A nanobody against a thioredoxin-like protein from Caudoviricetes

Our starting design is a nanobody of 116 residues that rests against its target, a thioredoxin-like protein from Caudoviricetes, using the end of its CDR3 loop and part of its framework. Every structure and every effect on binding that follows comes from a computational prediction, and none has been measured.

The target sequence, which may be one domain of the protein, is: MTKVTLFGADWCQACKLIKPLLERIADVTYINVDEDVESAAKHGVRALPTYINMDNGNRGTGSVKNLEELKKILGI

The starting nanobody is: EVQLVESGGGLVQAGGSLRLSCAASGSTVSINIVGWYRQAPGKQRVVVASITSRGDIKYSNSVKGRFTISRDNAKNTVYLQMNSLKPEDTAVYYCWLEEGGYAFYWGQGTQVTVSS

Co-folded model of the target and the binder:
């Protein structure tokens, strides 16, 4: 199953909304940027939500309209 | 996607002034709130100032009366005027922006160093 890393925060409503969408199509690892600043910096994350397909390197930011858009962004 | 670029940082003596700028570029939908936060080495980030789309402004108690946030919507630019600077204001200053509940963005930061 595709491995996706999702960067978010407790105060980020868009992050909360996109997480279940991602979980329908991928094995999601969630990183809270307030708790793991080092991982966000290592991946060049300067926006939330940020989601990265760890298998192919595709990434996106911000909310999306639907699962089809997520798959397109992530190359699934 | 929005990109934010901070500028205007530098070395200044205590009591001096600096003006930070934050230029926003890229596709923007609706800006709800913009602001500045700072982070000193080994410390958590602290929100310094914010301004909403309706013009509501907030400052942290540590900077009230010394710092002024403003924006120029025609230039998509946010400013932080910092007066009466103190050594404890030394930090990396970041501009941040919330886009209509869709995303939060921040820039690369600009270093401000205040010498005694």
């Amino acid at each position: 199953m595709t491995k996706v890393t999702l960067f978010g925060a407790d105060w980020c409503q868009a992050c909360k909304l996109i997480k279940p969408l991602l979980e329908r199509i991928a094995d999601v690892t969630y990183i809270n940027v307030d708790e793991d600043v080092e991982s966000a910096a290592k991946h060049g994350v300067r926006a939330l939500p940020t989601y990265i397909n760890m298998d192919n390197g595709n990434r996106g930011t911000g909310s999306v309209k639907n699962l089809e858009e997520l798959k397109k962004i992530l190359g699934i | 996607e929005v990109q934010l670029v901070e500028s205007g940082g530098g070395l200044v003596q205590a009591g001096g002034s600096l003006r930070l700028s934050c230029a926003a570029s890229g596709s923007t939908v609706s800006i709800n709130i913009v602001g500045w936060y700072r982070q000193a080495p080994g410390k958590q980030r602290v929100v310094v100032a914010s301004i909403t789309s309706r013009g509501d402004i907030k400052y942290s108690n540590s900077v009230k009366g010394r710092f002024t946030i403003s924006r120029d919507n025609a230039k998509n630019t946010v400013y932080l005027q910092m007066n009466s600077l103190k050594p404890e204001d030394t930090a990396v200053y970041y501009c941040w922006l919330e886009e209509g509940g869709y995303a939060f963005y921040w820039g690369q930061g600009t270093q401000v160093t205040v010498s005694s």

Residues are numbered sequentially along each chain, without an antibody numbering scheme. In CDR3, Y102 forms a main-chain hydrogen bond with the target's S63. The binder's F104 lies against the target's W11 and pairs its backbone with that of L48, while Y105 rests on the target's A47. From the framework, W106 covers the target loop from V45 to L48 and makes a backbone hydrogen bond with R46, and the binder's R45 forms a salt bridge with the target's D34. Each variant is built on the best design so far, which we call the baseline, and is compared with it.

We begin with Y102W, which is predicted to bind far worse. The tyrosine holds the target's S63 through its backbone, something tryptophan could do in principle, yet the variant has no reliable placement on the target. The larger double ring may be hard to accommodate here. We keep the starting design.

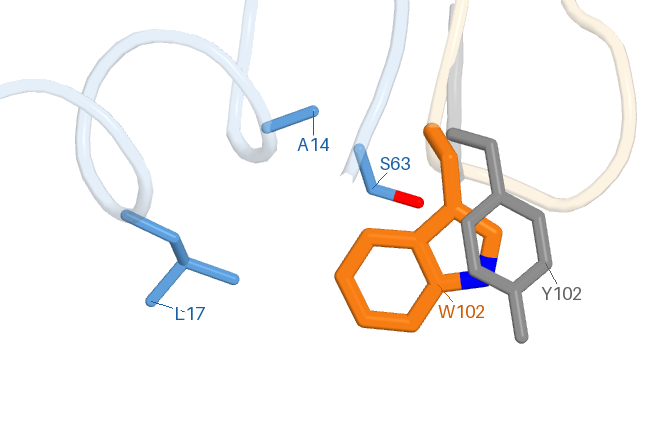
The Y102W mutation near the target's A14, L17 and S63, with the old side chain in gray, the new one in orange and target residues in blue. Throughout, dashed lines are the polar contacts of just the one model drawn; the discussion ignores those that don't recur across predictions.

With A103F, one step along CDR3, predicted binding is much weaker. The alanine only grazes the target's L48, P49 and G62, and with phenylalanine the complex cannot be modelled with any certainty. Such light contact can look like room to fill, but it may instead mean that a methyl group is about all that fits. The baseline is unchanged.

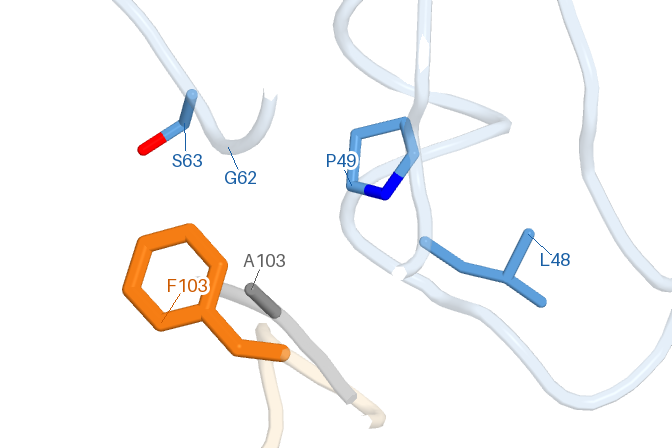
The A103F mutation beside the target's L48, P49, G62 and S63.

Next comes Y102H, and the modelled interaction gets stronger. Histidine keeps the main-chain hydrogen bond to the target's S63, settles against G62 and S63, and adds hydrogen bonds to both the backbone and the side chain of that serine. Its compact ring has nitrogens that can donate or accept hydrogen bonds, which plausibly suits a small, polar loop with an accessible backbone. Y102H joins the baseline.

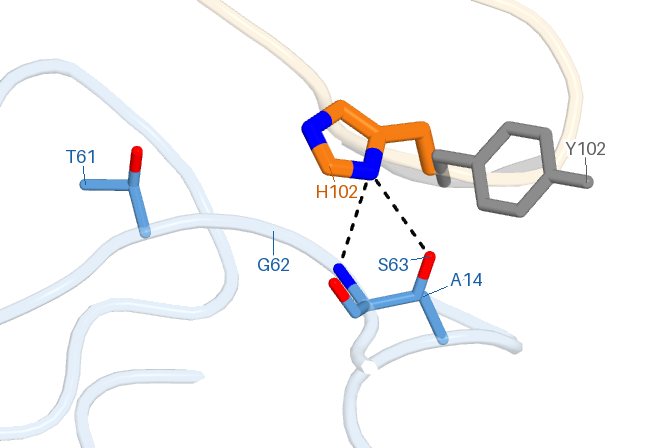
The Y102H mutation with the target's A14, T61, G62 and S63.

Making F104I and Y105H together leaves predicted binding about the same. In this baseline F104 touches the target's C12 as well as W11, and isoleucine keeps those contacts and the backbone bond to L48. Histidine at 105 lies on the target's A47, as tyrosine does. The pair seems tolerated, although we cannot tell whether each mutation is neutral or one offsets the other. Neither is carried forward.

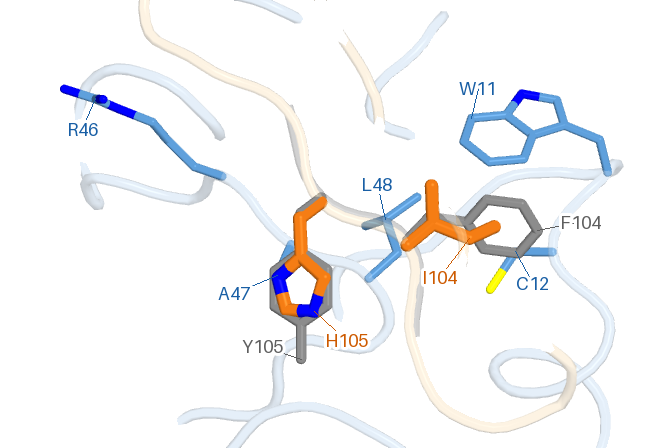
The F104I and Y105H mutations among the target's W11, C12, R46, A47 and L48.

The combination of V29F and F104W is expected to enhance affinity. Position 29, in CDR1, has no lasting contact with the target as either valine or phenylalanine. At 104, tryptophan has the same partners as phenylalanine, lying against the target's W11 and C12 with its backbone bonded to L48. A broader ring could cover that nonpolar patch more fully, but the mutations arrive together, so we cannot assign the gain to either. Both enter the baseline.

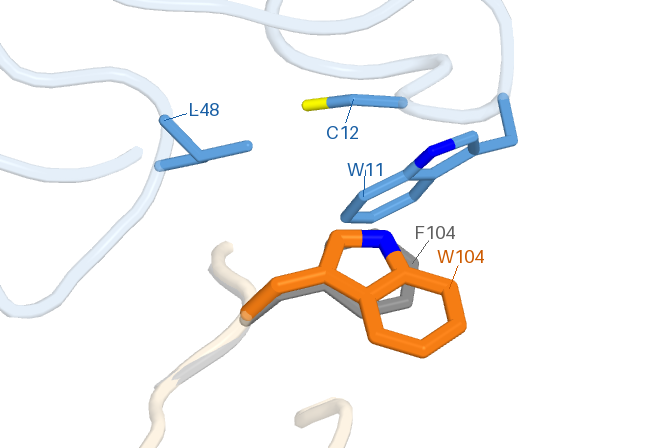
The F104W mutation next to the target's W11, C12 and L48.

A variant carrying H102F and A103P is predicted to bind far more weakly. The baseline has H102 hydrogen-bonded to the target's S63 and A103 brushing L48, P49 and G62, whereas the variant finds no dependable binding position. Phenylalanine has no polar atoms in its ring, and proline removes a backbone NH and restricts the chain in a stretch that binds through its backbone. Either could be responsible, and we keep neither.

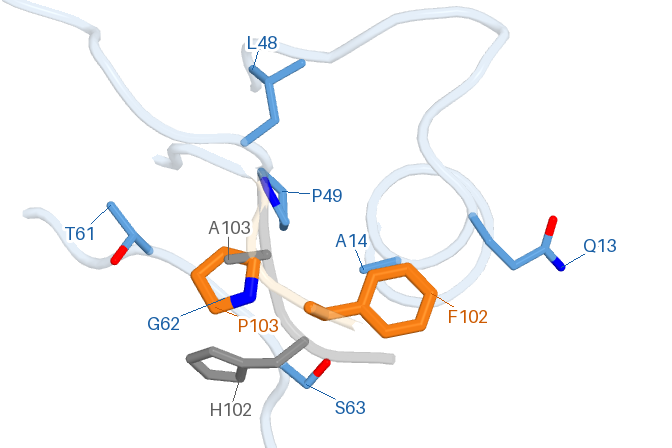
The H102F and A103P mutations with the target's Q13, A14, L48, P49, T61, G62 and S63.

H102Y restores the original tyrosine, and predicted binding is weaker. The main-chain bond to the target's S63 survives, as does close contact with that residue, but histidine's additional hydrogen bonds and its contact with G62 disappear. The binder's W104 also loses touch with the target's C12, suggesting that position 102 influences how the neighbouring residues sit. This agrees with the earlier comparison of these two side chains, and histidine stays.

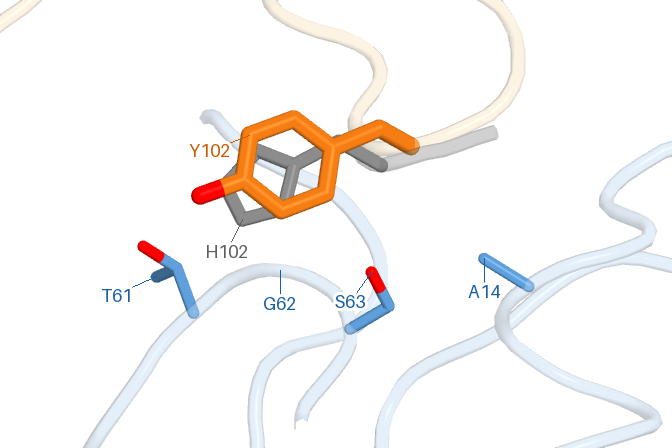
The H102Y mutation near the target's A14, T61, G62 and S63.

W104I, made alone, is expected to reduce affinity. Isoleucine still meets the target's W11 and C12 and still bonds to the L48 backbone, so the identity of the partners does not explain the loss. Perhaps the smaller, branched side chain covers less of the patch than a flat indole does. Tryptophan is thus preferred to isoleucine here and remains in the baseline, though this does not settle how it compares with phenylalanine.

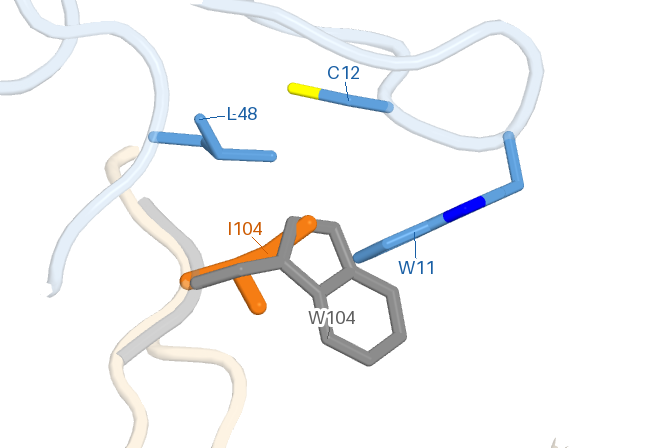
The W104I mutation beside the target's W11, C12 and L48.

When we make A103H, the modelled interaction gets much weaker. Alanine's light touch on the target's L48, P49 and G62 gives way to a complex with no well-defined arrangement. The side chain that suits position 102 does not suit its neighbour, and since both a polar and a nonpolar ring fare badly at 103, size is the likelier cause. We retain alanine.

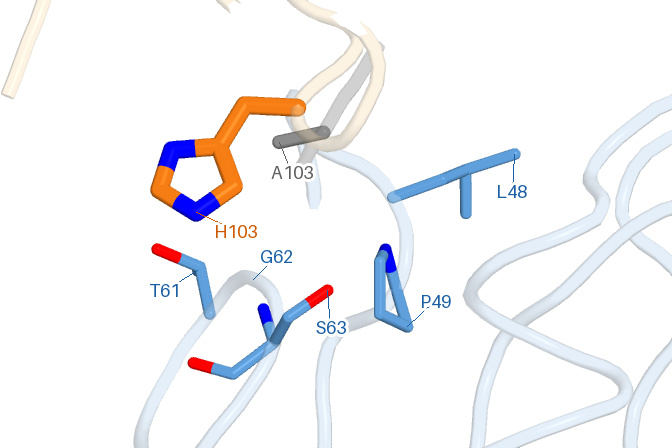
The A103H mutation with the target's L48, P49, T61, G62 and S63.

The Y105Q variant is predicted to bind much worse. Tyrosine lies against the target's A47, and with glutamine the nanobody has no trustworthy docked position. Histidine kept that contact in the earlier double mutant, so a reasonable inference is that this spot prefers a flat ring, which a flexible polar amide cannot imitate. Y105 stays.

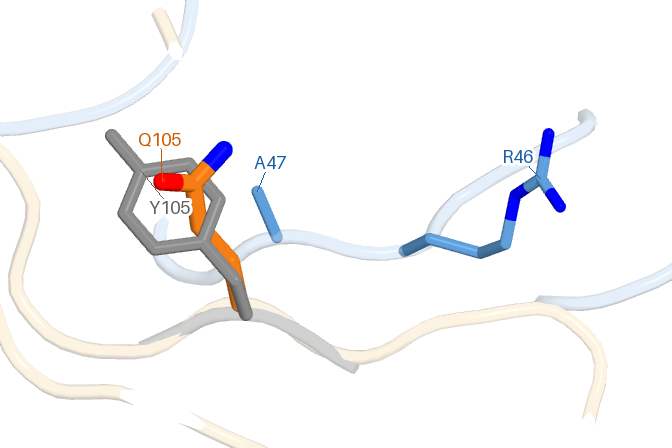
The Y105Q mutation near the target's R46 and A47.

For A103I, predicted binding is far weaker. Where alanine skims the target's L48, P49 and G62, isoleucine presses against A47, T61 and G62. Fuller contact at one residue therefore need not make a better interface. The extra bulk may disturb the seating of CDR3, whose residues on either side depend on backbone hydrogen bonds, and that reading also fits the rings tried here. The baseline keeps A103.

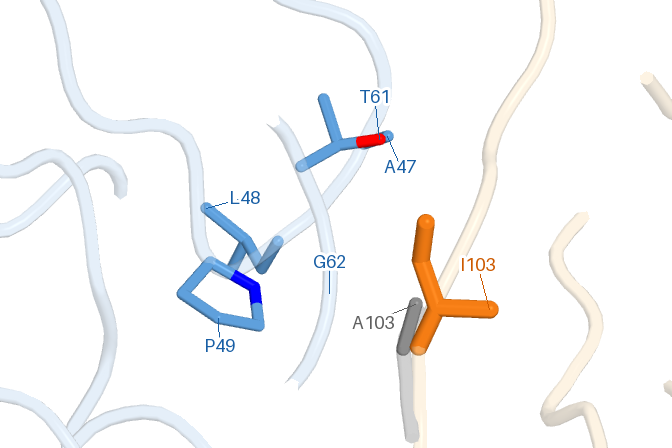
The A103I mutation among the target's A47, L48, P49, T61 and G62.

H102R is predicted to bind more weakly. Like tyrosine, arginine keeps the main-chain bond and close contact with the target's S63, but lacks the G62 contact and the additional hydrogen bonds. Arginine is a capable hydrogen-bond donor, so polarity alone seems insufficient. Histidine's short reach probably puts its polar atoms where the serine can use them, and we keep it.

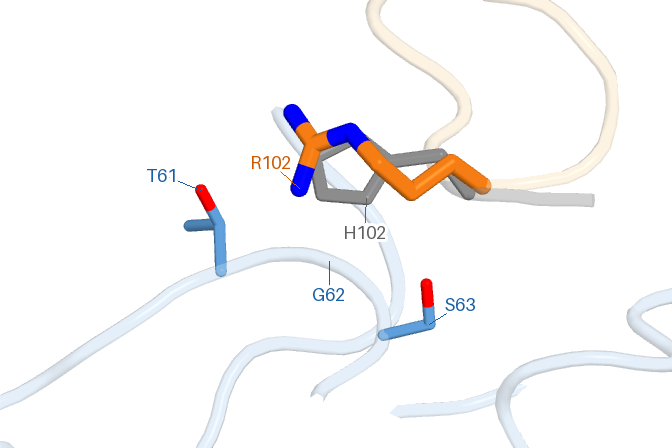
The H102R mutation with the target's T61, G62 and S63.

With G100T, also in CDR3, the nanobody is predicted to bind more tightly. Neither glycine nor threonine makes a persistent contact with the target, so direct interactions offer no explanation. Threonine allows far fewer backbone conformations than glycine and might help hold the loop in its bound shape, but that is conjecture. G100T becomes part of the baseline.

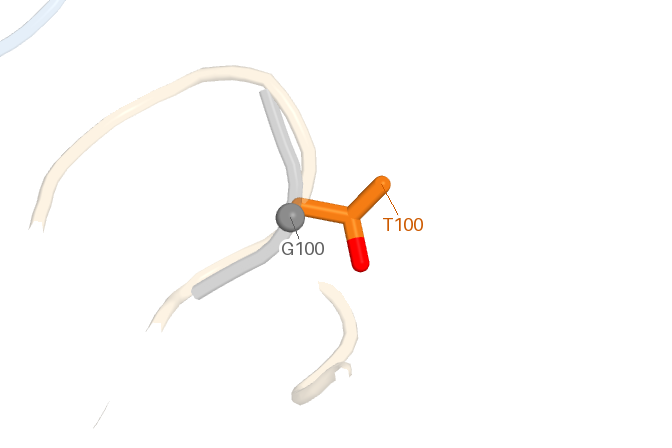
The G100T mutation, with no target residue near enough to be drawn.

At the adjacent position, G101L is expected to reduce affinity. Glycine makes only glancing contact with the target's A14 and S63, while leucine lies against S63 and hydrogen-bonds to it through its own backbone. The binder's H102, however, loses its contact with G62 and its hydrogen bonds to the S63 backbone, and instead touches the target's Q13 and bonds to the backbone of A14. The binder's Q108 also gains a hydrogen bond to the target's R46. These new interactions apparently do not repay the displacement of the histidine, and glycine stays.

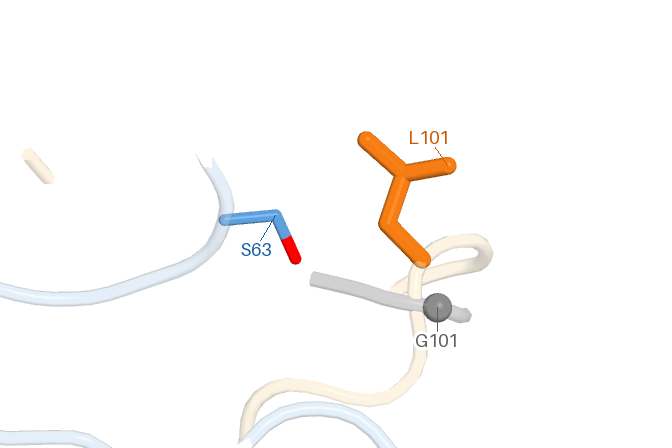
The G101L mutation next to the target's S63.

With G101T, the modelled interaction gets weaker. Threonine replaces glycine's faint contacts with a hydrogen bond to the target's S63, but H102 again picks up the target's Q13 while letting go of G62 and the S63 backbone. A nonpolar and a polar side chain cause much the same rearrangement, which suggests that glycine's small size or backbone freedom lets the histidine sit well. The baseline is unchanged.

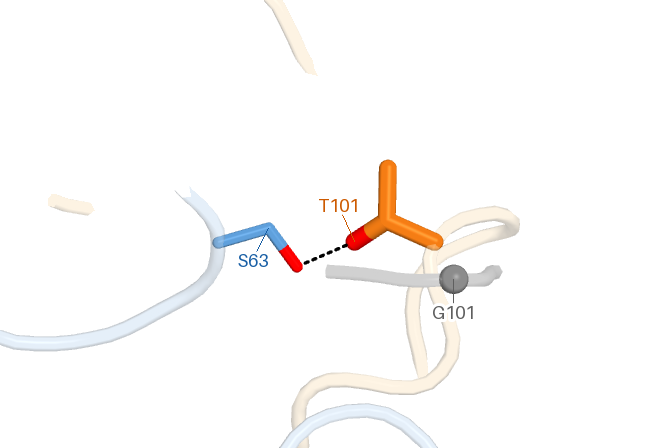
The G101T mutation next to the target's S63.

In CDR2, the D56R mutation gives a variant that is predicted to bind worse. Neither aspartate nor arginine stays in contact with the target, so the contacts do not account for this. Reversing the charge could alter longer-range electrostatics or the nanobody's own loop structure. We keep D56.

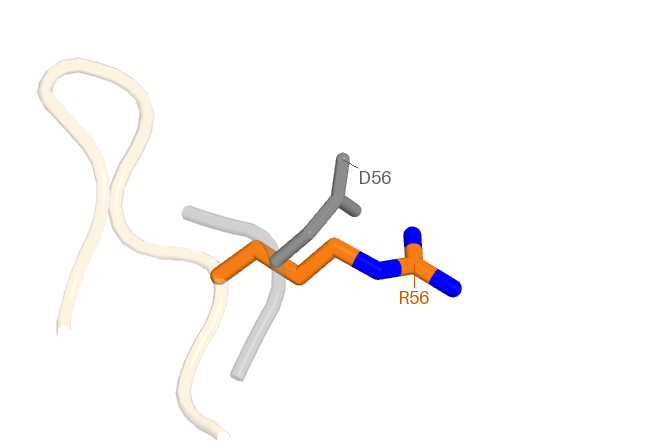
The D56R mutation, with no target residue near enough to be drawn.

The best design overall carries V29F, G100T, Y102H and F104W. It is predicted to bind far better than the starting nanobody, and its interface is modelled with confidence.

Its sequence is: EVQLVESGGGLVQAGGSLRLSCAASGSTFSINIVGWYRQAPGKQRVVVASITSRGDIKYSNSVKGRFTISRDNAKNTVYLQMNSLKPEDTAVYYCWLEETGHAWYWGQGTQVTVSS

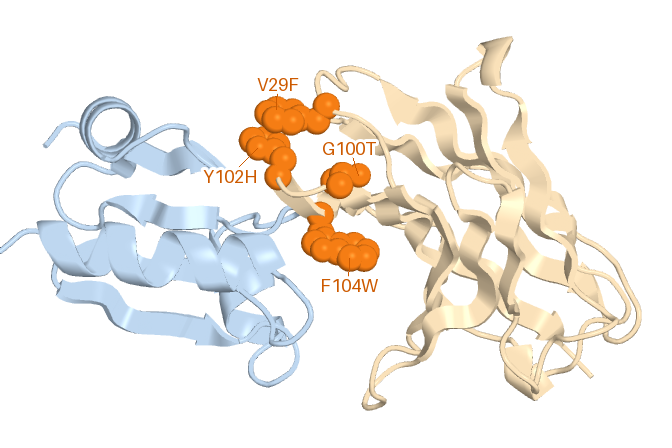
The whole final complex, with the target in pale blue, the binder in pale orange and the side chains that differ from the start as orange spheres.

So what does this target want from a binder? The predictions favor a stretch from position 102 to 106 that lies close enough to make backbone hydrogen bonds with the target's S63, L48 and R46. At 102 they favor histidine, compact and able to hydrogen-bond to S63, over tyrosine, tryptophan or arginine. At 104 they favor a large nonpolar side chain against the target's W11 and C12, with tryptophan ahead of isoleucine, and at 105 a ring over the target's A47. The framework's W106, across the V45 to L48 loop, and R45, paired with the target's D34, are present in both the starting and final interfaces, though neither is tested by mutation. Away from the contact surface, threonine is favored over glycine at 100 and aspartate over arginine at 56, while the contribution of F29 remains unresolved.

The predictions argue most strongly against a bulky side chain at 103, tryptophan at 102 and glutamine at 105, and also against replacing the glycine at 101. They favor keeping G101 and A103 small, probably because that lets the histidine between them stay seated on the target's G62 and S63.